Q: What are the target and the starting design?

A: The target is a CULT domain-containing protein from a Deltaproteobacteria bacterium, and the design is a 63-residue minibinder. All structures and binding effects here are predicted by a model, not measured.

Target sequence: MLREDAQQAGGATRADADPVWRCASCGAEVARARDRIPLDGAATRAFVNPEGIEYVVAGFSEAAGCSEVSDPSPYWSWFPGCSWQVSLCRSCSAHLGWRFSGAARFYGLIVDRLTAP

Starting design: MRRRRIYIEVDGRVRVLDIEDLLPPGASLYDVVELIVRYLRRQTRGRRLEVEVDDDGDIYIRQ

Predicted starting complex, target first:
């Protein structure tokens, strides 16, 4: 009885799994969709850095597929009261965004460097 | 438009990053490099890390 319920394998596993955002460069899991958070009340925020590079950033409360490679720095206030660290894909080291800490703790990840679930 | 790279060879891993791409608003290129070097020196518990800059401005950090 229970065995027959499981015979439809293959095509259903992705739909029943916890949806994940993946690294666009290597496909590794980066963050779960359920950990997505708004940034200042918005789904994404856009930033331009000193070199003129534009980022569209999505917030996540957790991102297990990231690792940090720098000390925190409080010097820029994209998010007041927070320090930032450079965050990379843990698997392939692609730059995915920043981890913020201090008044709040979250990841700001660059949307076009991820594949949405 | 050649971007400068930082090559990190620590604990048997090589990581390659485009330095200009890492910058939040207001940072200089060498501010973010300094933060990376400080972090790596702590992670290696004071083991020697060699930091070199080549003629093209690429940065190499090696354990």
């Amino acid at each position: 009885m229970l065995r027959e319920d499981a015979q439809q394998a293959g095509g259903a596993t992705r739909a029943d799994a916890d949806p994940v955002w993946r690294c666009a460069s290597c496909g590794a899991e980066v963050a779960r969709a359920r950990d997505r958070i708004p940034l200042d009340g918005a789904a994404t925020r856009a930033f331009v850095n000193p070199e003129g590079i534009e980022y569209v950033v999505a917030g996540f409360s957790e991102a297990a597929g990231c690792s940090e490679v720098s000390d925190p720095s409080p010097y820029w206030s994209w998010f007041p009261g927070c320090s930032w660290q450079v965050s990379l894909c843990r698997s392939c080291s692609a730059h995915l965004g920043w981890r913020f800490s201090g008044a709040a703790r979250f990841y700001g990840l660059i949307v076009d460097r991820l594949t949405a679930p | 438009m050649r971007r400068r790279r930082i090559y990190i060879e620590v604990d048997g891993r090589v990581r390659v990053l485009d330095i200009e791409d890492l910058l939040p608003p207001g940072a200089s290129l060498y501010d973010v490099v300094e933060l990376i070097v400080r972090y790596l020196r702590r992670q290696t518990r004071g083991r020697r890390l060699e930091v070199e800059v080549d003629d093209d401005g690429d940065i190499y950090i090696r354990q």

Q: How does the binder sit?

A: Its loop from Glu20 to Pro25 runs past the target's Asn49, Tyr55, His95 and the aromatic rings of Trp78, Trp84 and Trp98. Its first helix lies along the target's Glu68 to Ser73, where the binder's Arg38 and Arg42 form salt bridges with Asp71.

Q: What happens with tyrosine in place of the binder's Glu20 and asparagine in place of its Arg42?

A: Predicted binding is weaker, and the model cannot place the binder reliably. Glu20, in the loop, rests against the target's Glu51 and hydrogen-bonds through its backbone to Asn49. Asparagine is too short and lacks the charge to reproduce the Arg42 salt bridge, but either substitution could be responsible.

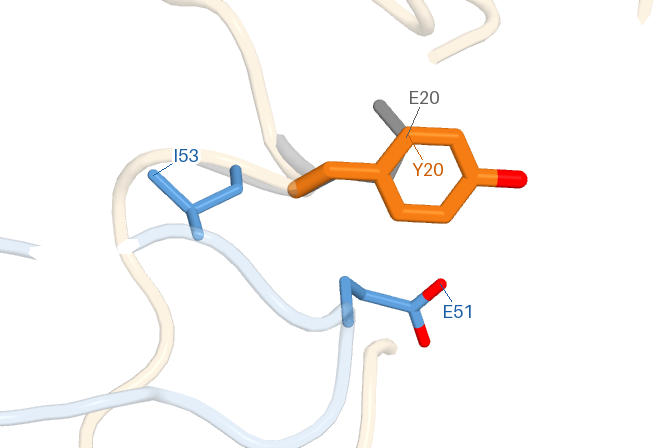
Tyrosine in place of Glu20 near the target's Glu51 and Ile53, with the old side chain gray, the new one orange and target residues blue. Each close-up shows one of several predicted models, with close polar atoms joined by dashes; the text counts only contacts that most of the models share.

Q: What about methionine in place of Asp21?

A: This is predicted to weaken binding greatly. The loop's Asp21 hydrogen-bonds to the target's Tyr55 and His95 and forms a salt bridge with Arg113. The variant has no dependable pose, probably because a nonpolar side chain cannot satisfy these polar partners.

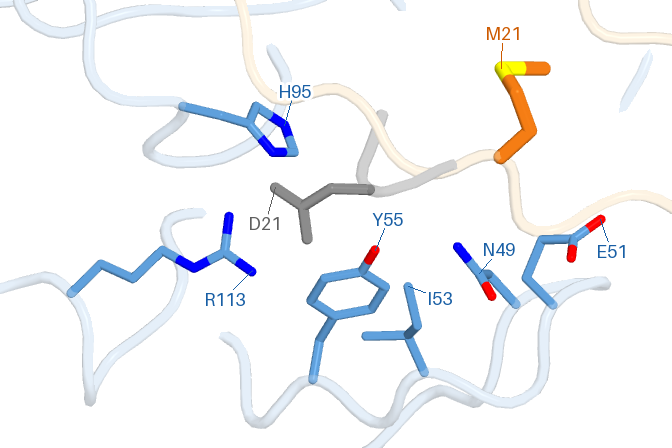
Methionine in place of Asp21, laid onto the earlier design's pose, with the target's Tyr55, His95 and Arg113.

Q: And valine in place of Leu29?

A: The predicted effect is positive, and this becomes the best design so far. Both side chains, in the first helix, only graze the target's Glu51, so the contacts do not explain the gain.

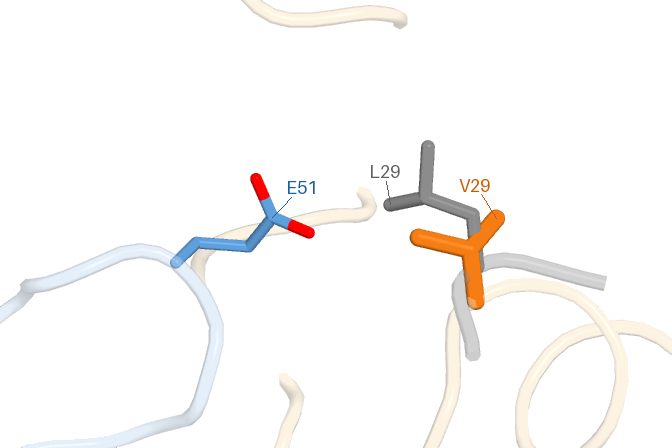
Valine in place of Leu29, with the target's Glu51.

Q: With Val29 carried forward, how do alanine in place of Pro25 and phenylalanine in place of Gly26 fare?

A: The variant is less likely to bind, by the model. In this design Pro25 lies against the target's Phe47 and Trp78, whereas alanine keeps only Trp78. Phenylalanine leans on the target's Trp76, which glycine only brushes. The lost contact or a less flexible position 26 might outweigh that aromatic pairing.

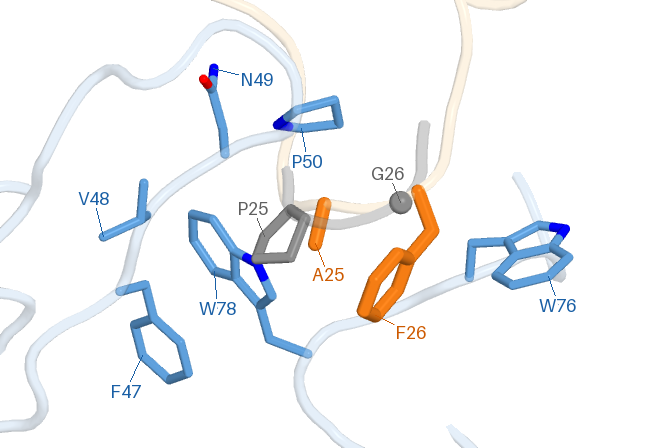
Alanine in place of Pro25 and phenylalanine in place of Gly26, with the target's Phe47, Trp76 and Trp78.

Q: What of tyrosine in place of Leu23 and serine in place of Pro25?

A: Predicted binding is weaker. Tyrosine keeps the loop's backbone hydrogen bond to the target's Asn49, and adds contact with Pro50 and a hydrogen bond to Glu51. Serine stays against the target's Trp78 but loses Phe47. Added contacts evidently need not mean a better design, though the two effects cannot be separated.

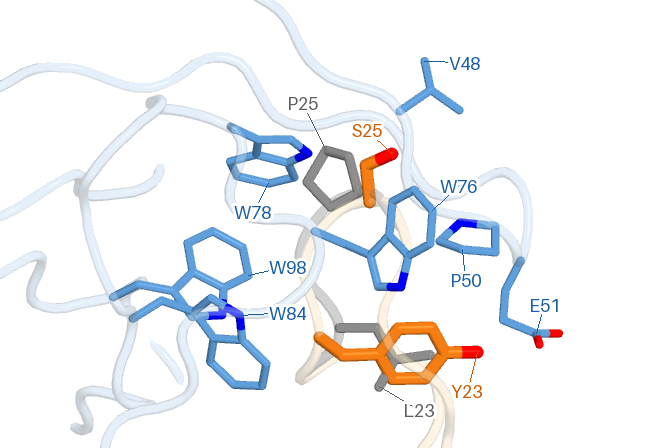
Tyrosine in place of Leu23 and serine in place of Pro25, with the target's Pro50, Glu51 and Trp78.

Q: How about isoleucine in place of Pro25 with asparagine in place of Val32?

A: The predicted effect is strongly negative, leaving the binder's position uncertain. Val32, on the helix, sits against the target's Trp84, where a polar amide may be a poor fit. The branched isoleucine could also crowd the loop near the target's Phe47 and Trp78.

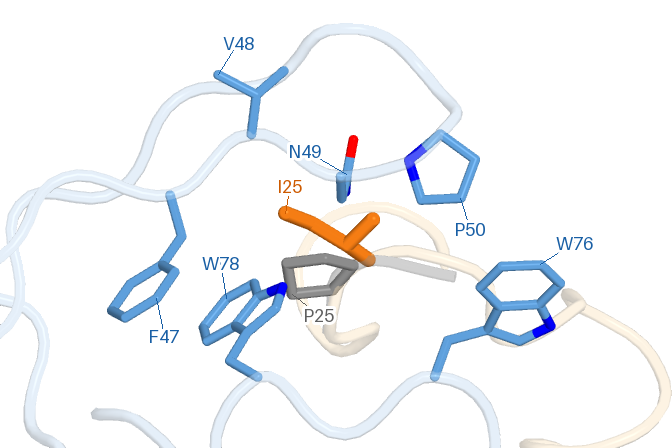
Isoleucine in place of Pro25, with the target's Phe47, Pro50, Trp76 and Trp78.

Q: What does the model make of glutamine in place of Glu20 and alanine in place of Arg42?

A: Predicted binding is much weaker, with no trustworthy pose. Glutamine would remove a negative charge close to the target's Glu51, which seems harmless. Alanine cannot form the salt bridge to the target's Asp71, making it the likelier cause, though this pair alone cannot show that.

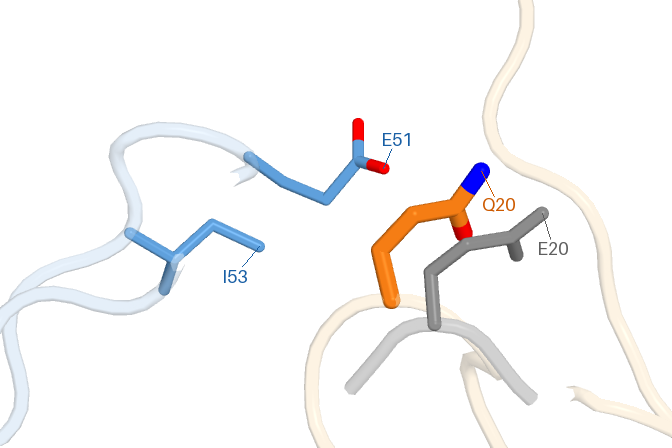
Glutamine in place of Glu20, with the target's Glu51 and Ile53.

Q: And tyrosine in place of both Leu23 and Gly26?

A: The pair is predicted to weaken binding sharply, and no clear binding mode emerges. Originally, the Leu23 backbone bonds to the target's Asn49, and Gly26 skims Pro50 and Trp76. Two large rings may be more than this stretch of loop can accommodate.

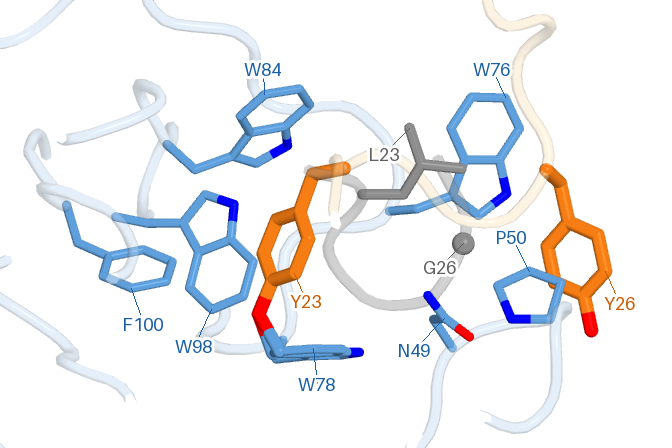
Tyrosine in place of Leu23 and Gly26, with the target's Asn49, Pro50, Trp76 and Trp78.

Q: What about isoleucine in place of Ala27?

A: By the model, the variant is far less likely to bind. The loop's Ala27 sets its methyl group against the target's Trp84. With isoleucine the pose becomes unreliable, which suggests there is little room for a large branched side chain.

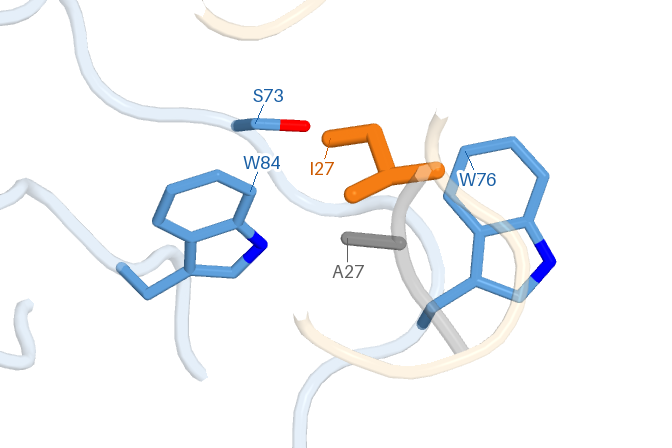
Isoleucine in place of Ala27, laid onto the earlier design's pose, with the target's Ser73, Trp76 and Trp84.

Q: What comes of glycine in place of Pro25 and glutamate in place of Tyr30?

A: Predicted binding is much stronger, making this the best design so far. Glycine gives up proline's close contact with the target's Phe47 and Trp78, only brushing Pro50 and Trp76 to Trp78. Its neighbors gain, however: Pro24 forms a backbone-to-backbone hydrogen bond with the target's Trp78 and meets Phe100, while Gly26 forms one with Trp76.

Glycine may permit a loop shape that proline, alanine, serine and isoleucine disfavor. Neither tyrosine nor glutamate at helix position 30 has lasting contact with the target, but an indirect contribution cannot be excluded.

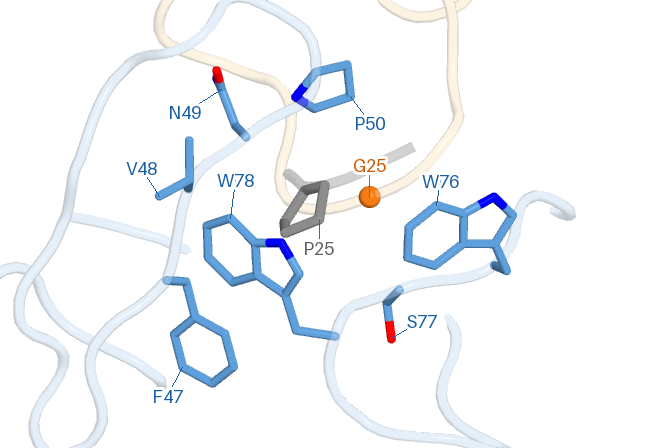
Glycine in place of Pro25, with the target's Phe47, Pro50, Trp76, Ser77 and Trp78.

Q: Keeping Gly25, Val29 and Glu30, what does glutamine in place of Glu20 do alone?

A: Predicted binding is essentially unchanged, so Glu20 stays. Glutamine keeps the backbone hydrogen bond to the target's Asn49 and the contact with Glu51, so the charge appears dispensable. This points to the loss of Arg42 as the trouble in the earlier pairing, although the surrounding design has since changed.

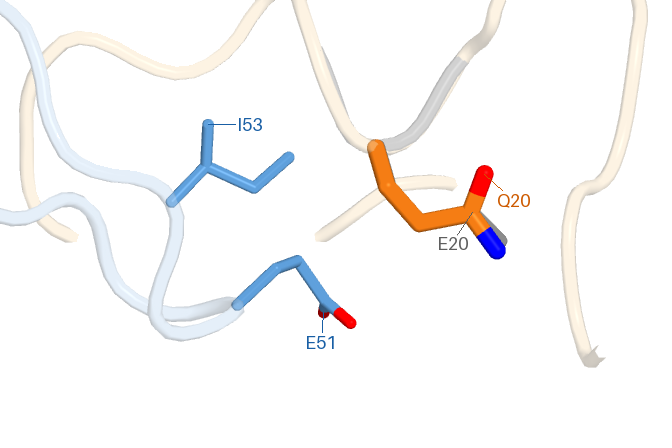
Glutamine in place of Glu20, with the target's Glu51 and Ile53.

Q: How do phenylalanine in place of Leu22 and isoleucine in place of Val29 fare?

A: The predicted effect is strongly negative, and the model settles on no firm pose. The loop's Leu22 nestles against the target's Val86 and His95, with its backbone bonded to Trp98. A rigid ring may not fit there. Val29 only grazes the target's Glu51, but position 29 has mattered before, so isoleucine may contribute too.

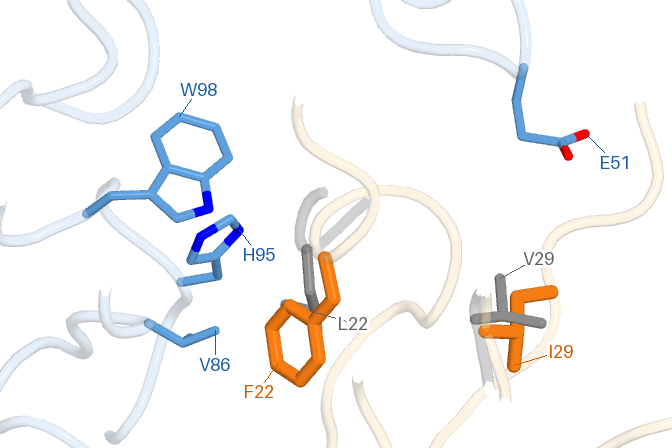
Phenylalanine in place of Leu22 and isoleucine in place of Val29, with the target's Glu51, Val86, His95 and Trp98.

Q: And glycine in place of Leu22?

A: This is predicted to weaken binding greatly, again without a reliable pose. Glycine leaves no side chain to cover the target's Val86 and His95, and its flexibility may loosen the backbone that bonds to Trp98.

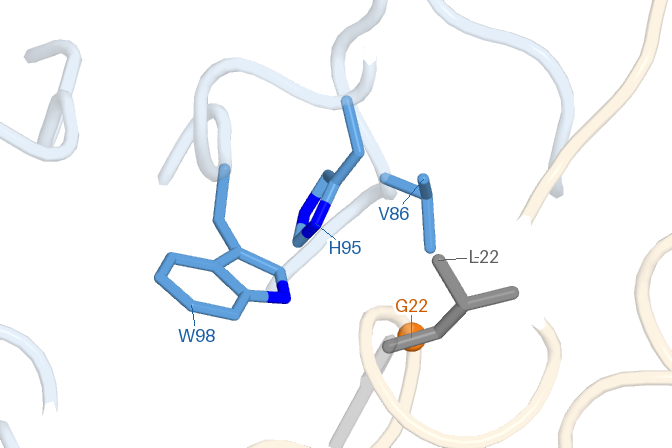
Glycine in place of Leu22, with the target's Val86, His95 and Trp98.

Q: What about isoleucine in place of Glu20 and glutamate in place of Ile36?

A: The variant is much less likely to bind, by the model, and its placement is uncertain. The helix's Ile36 rests on the target's Val69 and Ser70, so glutamate would bring a charge to a partly nonpolar patch near the acidic Glu68 and Asp71. Isoleucine beside the target's Glu51 could also be unfavorable.

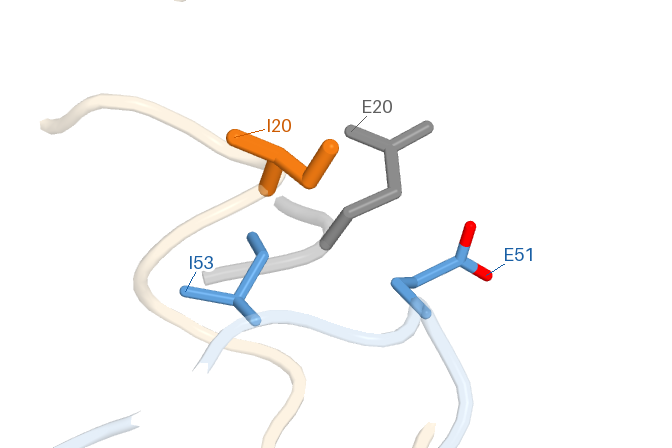
Isoleucine in place of Glu20, with the target's Glu51 and Ile53.

Q: What happens with glutamate in place of both Leu22 and Pro24?

A: Predicted binding is far weaker, and no convincing pose remains. Pro24 sits among the target's Trp78, Trp84, Trp98 and Phe100, whose aromatic faces suit its compact ring. Leu22 covers the target's Val86. Burying a charge at either site would probably be costly.

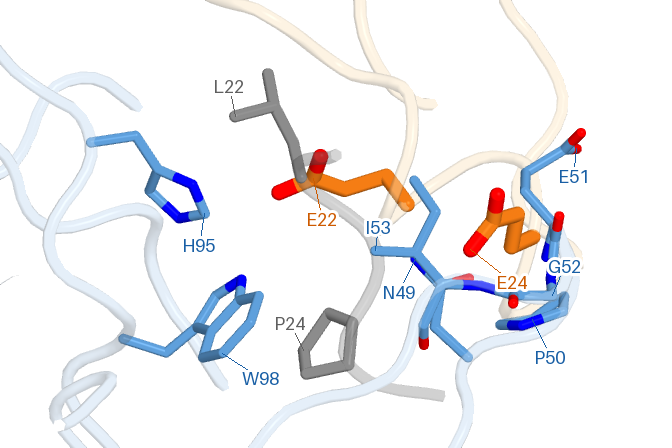
Glutamate in place of Leu22 and Pro24, laid onto the earlier design's pose, with the target's Asn49, His95 and Trp98.

Q: And asparagine in place of Tyr39?

A: The predicted effect is about neutral, and Tyr39 is retained. On the helix, tyrosine lies along the target's Glu68 to Asp71 and hydrogen-bonds to the Glu68 backbone. Asparagine loses Glu68 but keeps the other contacts and hydrogen-bonds to Asp71, which may compensate.

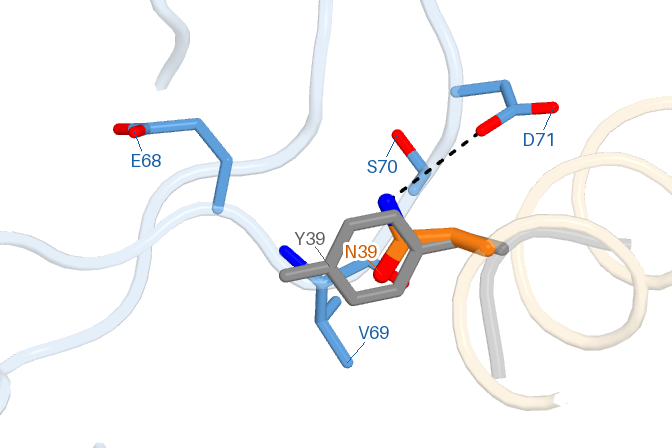
Asparagine in place of Tyr39, with the target's Glu68, Val69, Ser70 and Asp71.

Q: What does alanine in place of Leu22 do?

A: It is predicted to weaken binding severely. Alanine makes only glancing contact with the target's Trp84, Val86 and Trp98, and the backbone bond to Trp98 disappears. Other hydrogen bonds go too: the binder's Asp21 to His95, Leu23 to Asn49 and Pro24 to Trp78. Leucine therefore seems to seat the whole loop.

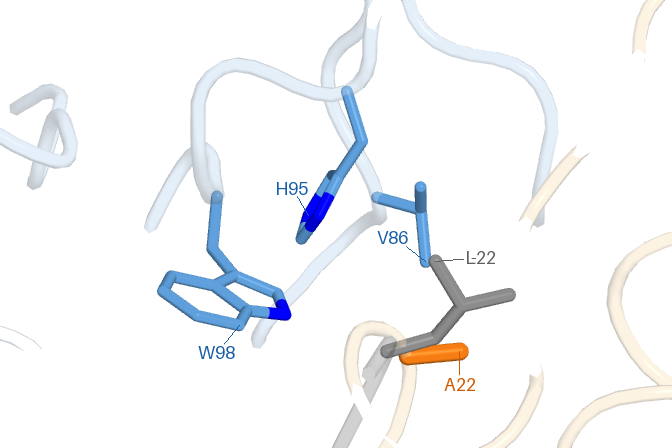
Alanine in place of Leu22, with the target's Val86, His95 and Trp98.

Q: Which design is best overall?

A: The one with glycine in place of Pro25, valine in place of Leu29 and glutamate in place of Tyr30. Its predicted binding is much stronger than that of the starting design, and the model is confident of its interface.

Final design: MRRRRIYIEVDGRVRVLDIEDLLPGGASVEDVVELIVRYLRRQTRGRRLEVEVDDDGDIYIRQ

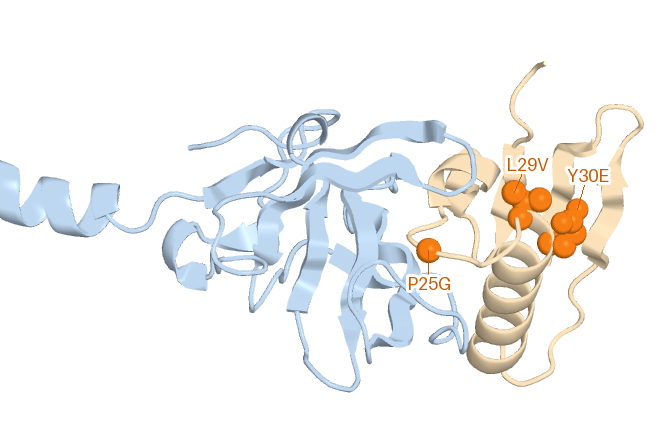
The whole final complex, with the target pale blue, the binder pale orange and side chains that differ from the start as orange spheres.

Q: What does this target want from a binder?

A: The predictions favor a closely fitted loop. Asp21 supplies a carboxylate for the target's Tyr55, His95 and Arg113, Leu22 supplies a mid-sized aliphatic side chain for Val86, and Pro24 occupies the aromatic pocket. Glycines at binder positions 25 and 26 accompany backbone pairing with the target's Trp76 and Trp78, and a small Ala27 fits against Trp84.

On the helix, the predictions favor valine over leucine at 29. With less certainty, since the evidence comes from paired substitutions, they favor nonpolar residues at 32 and 36 and arginine at 42, facing the target's Asp71. Glutamine at 20 and asparagine at 39 are tolerated. The clearest things to avoid are a nonpolar residue at 21, a smaller one at 22 and a bulky one at 27, and probably also charges at 22, 24 or 36 and large rings at 23 or 26.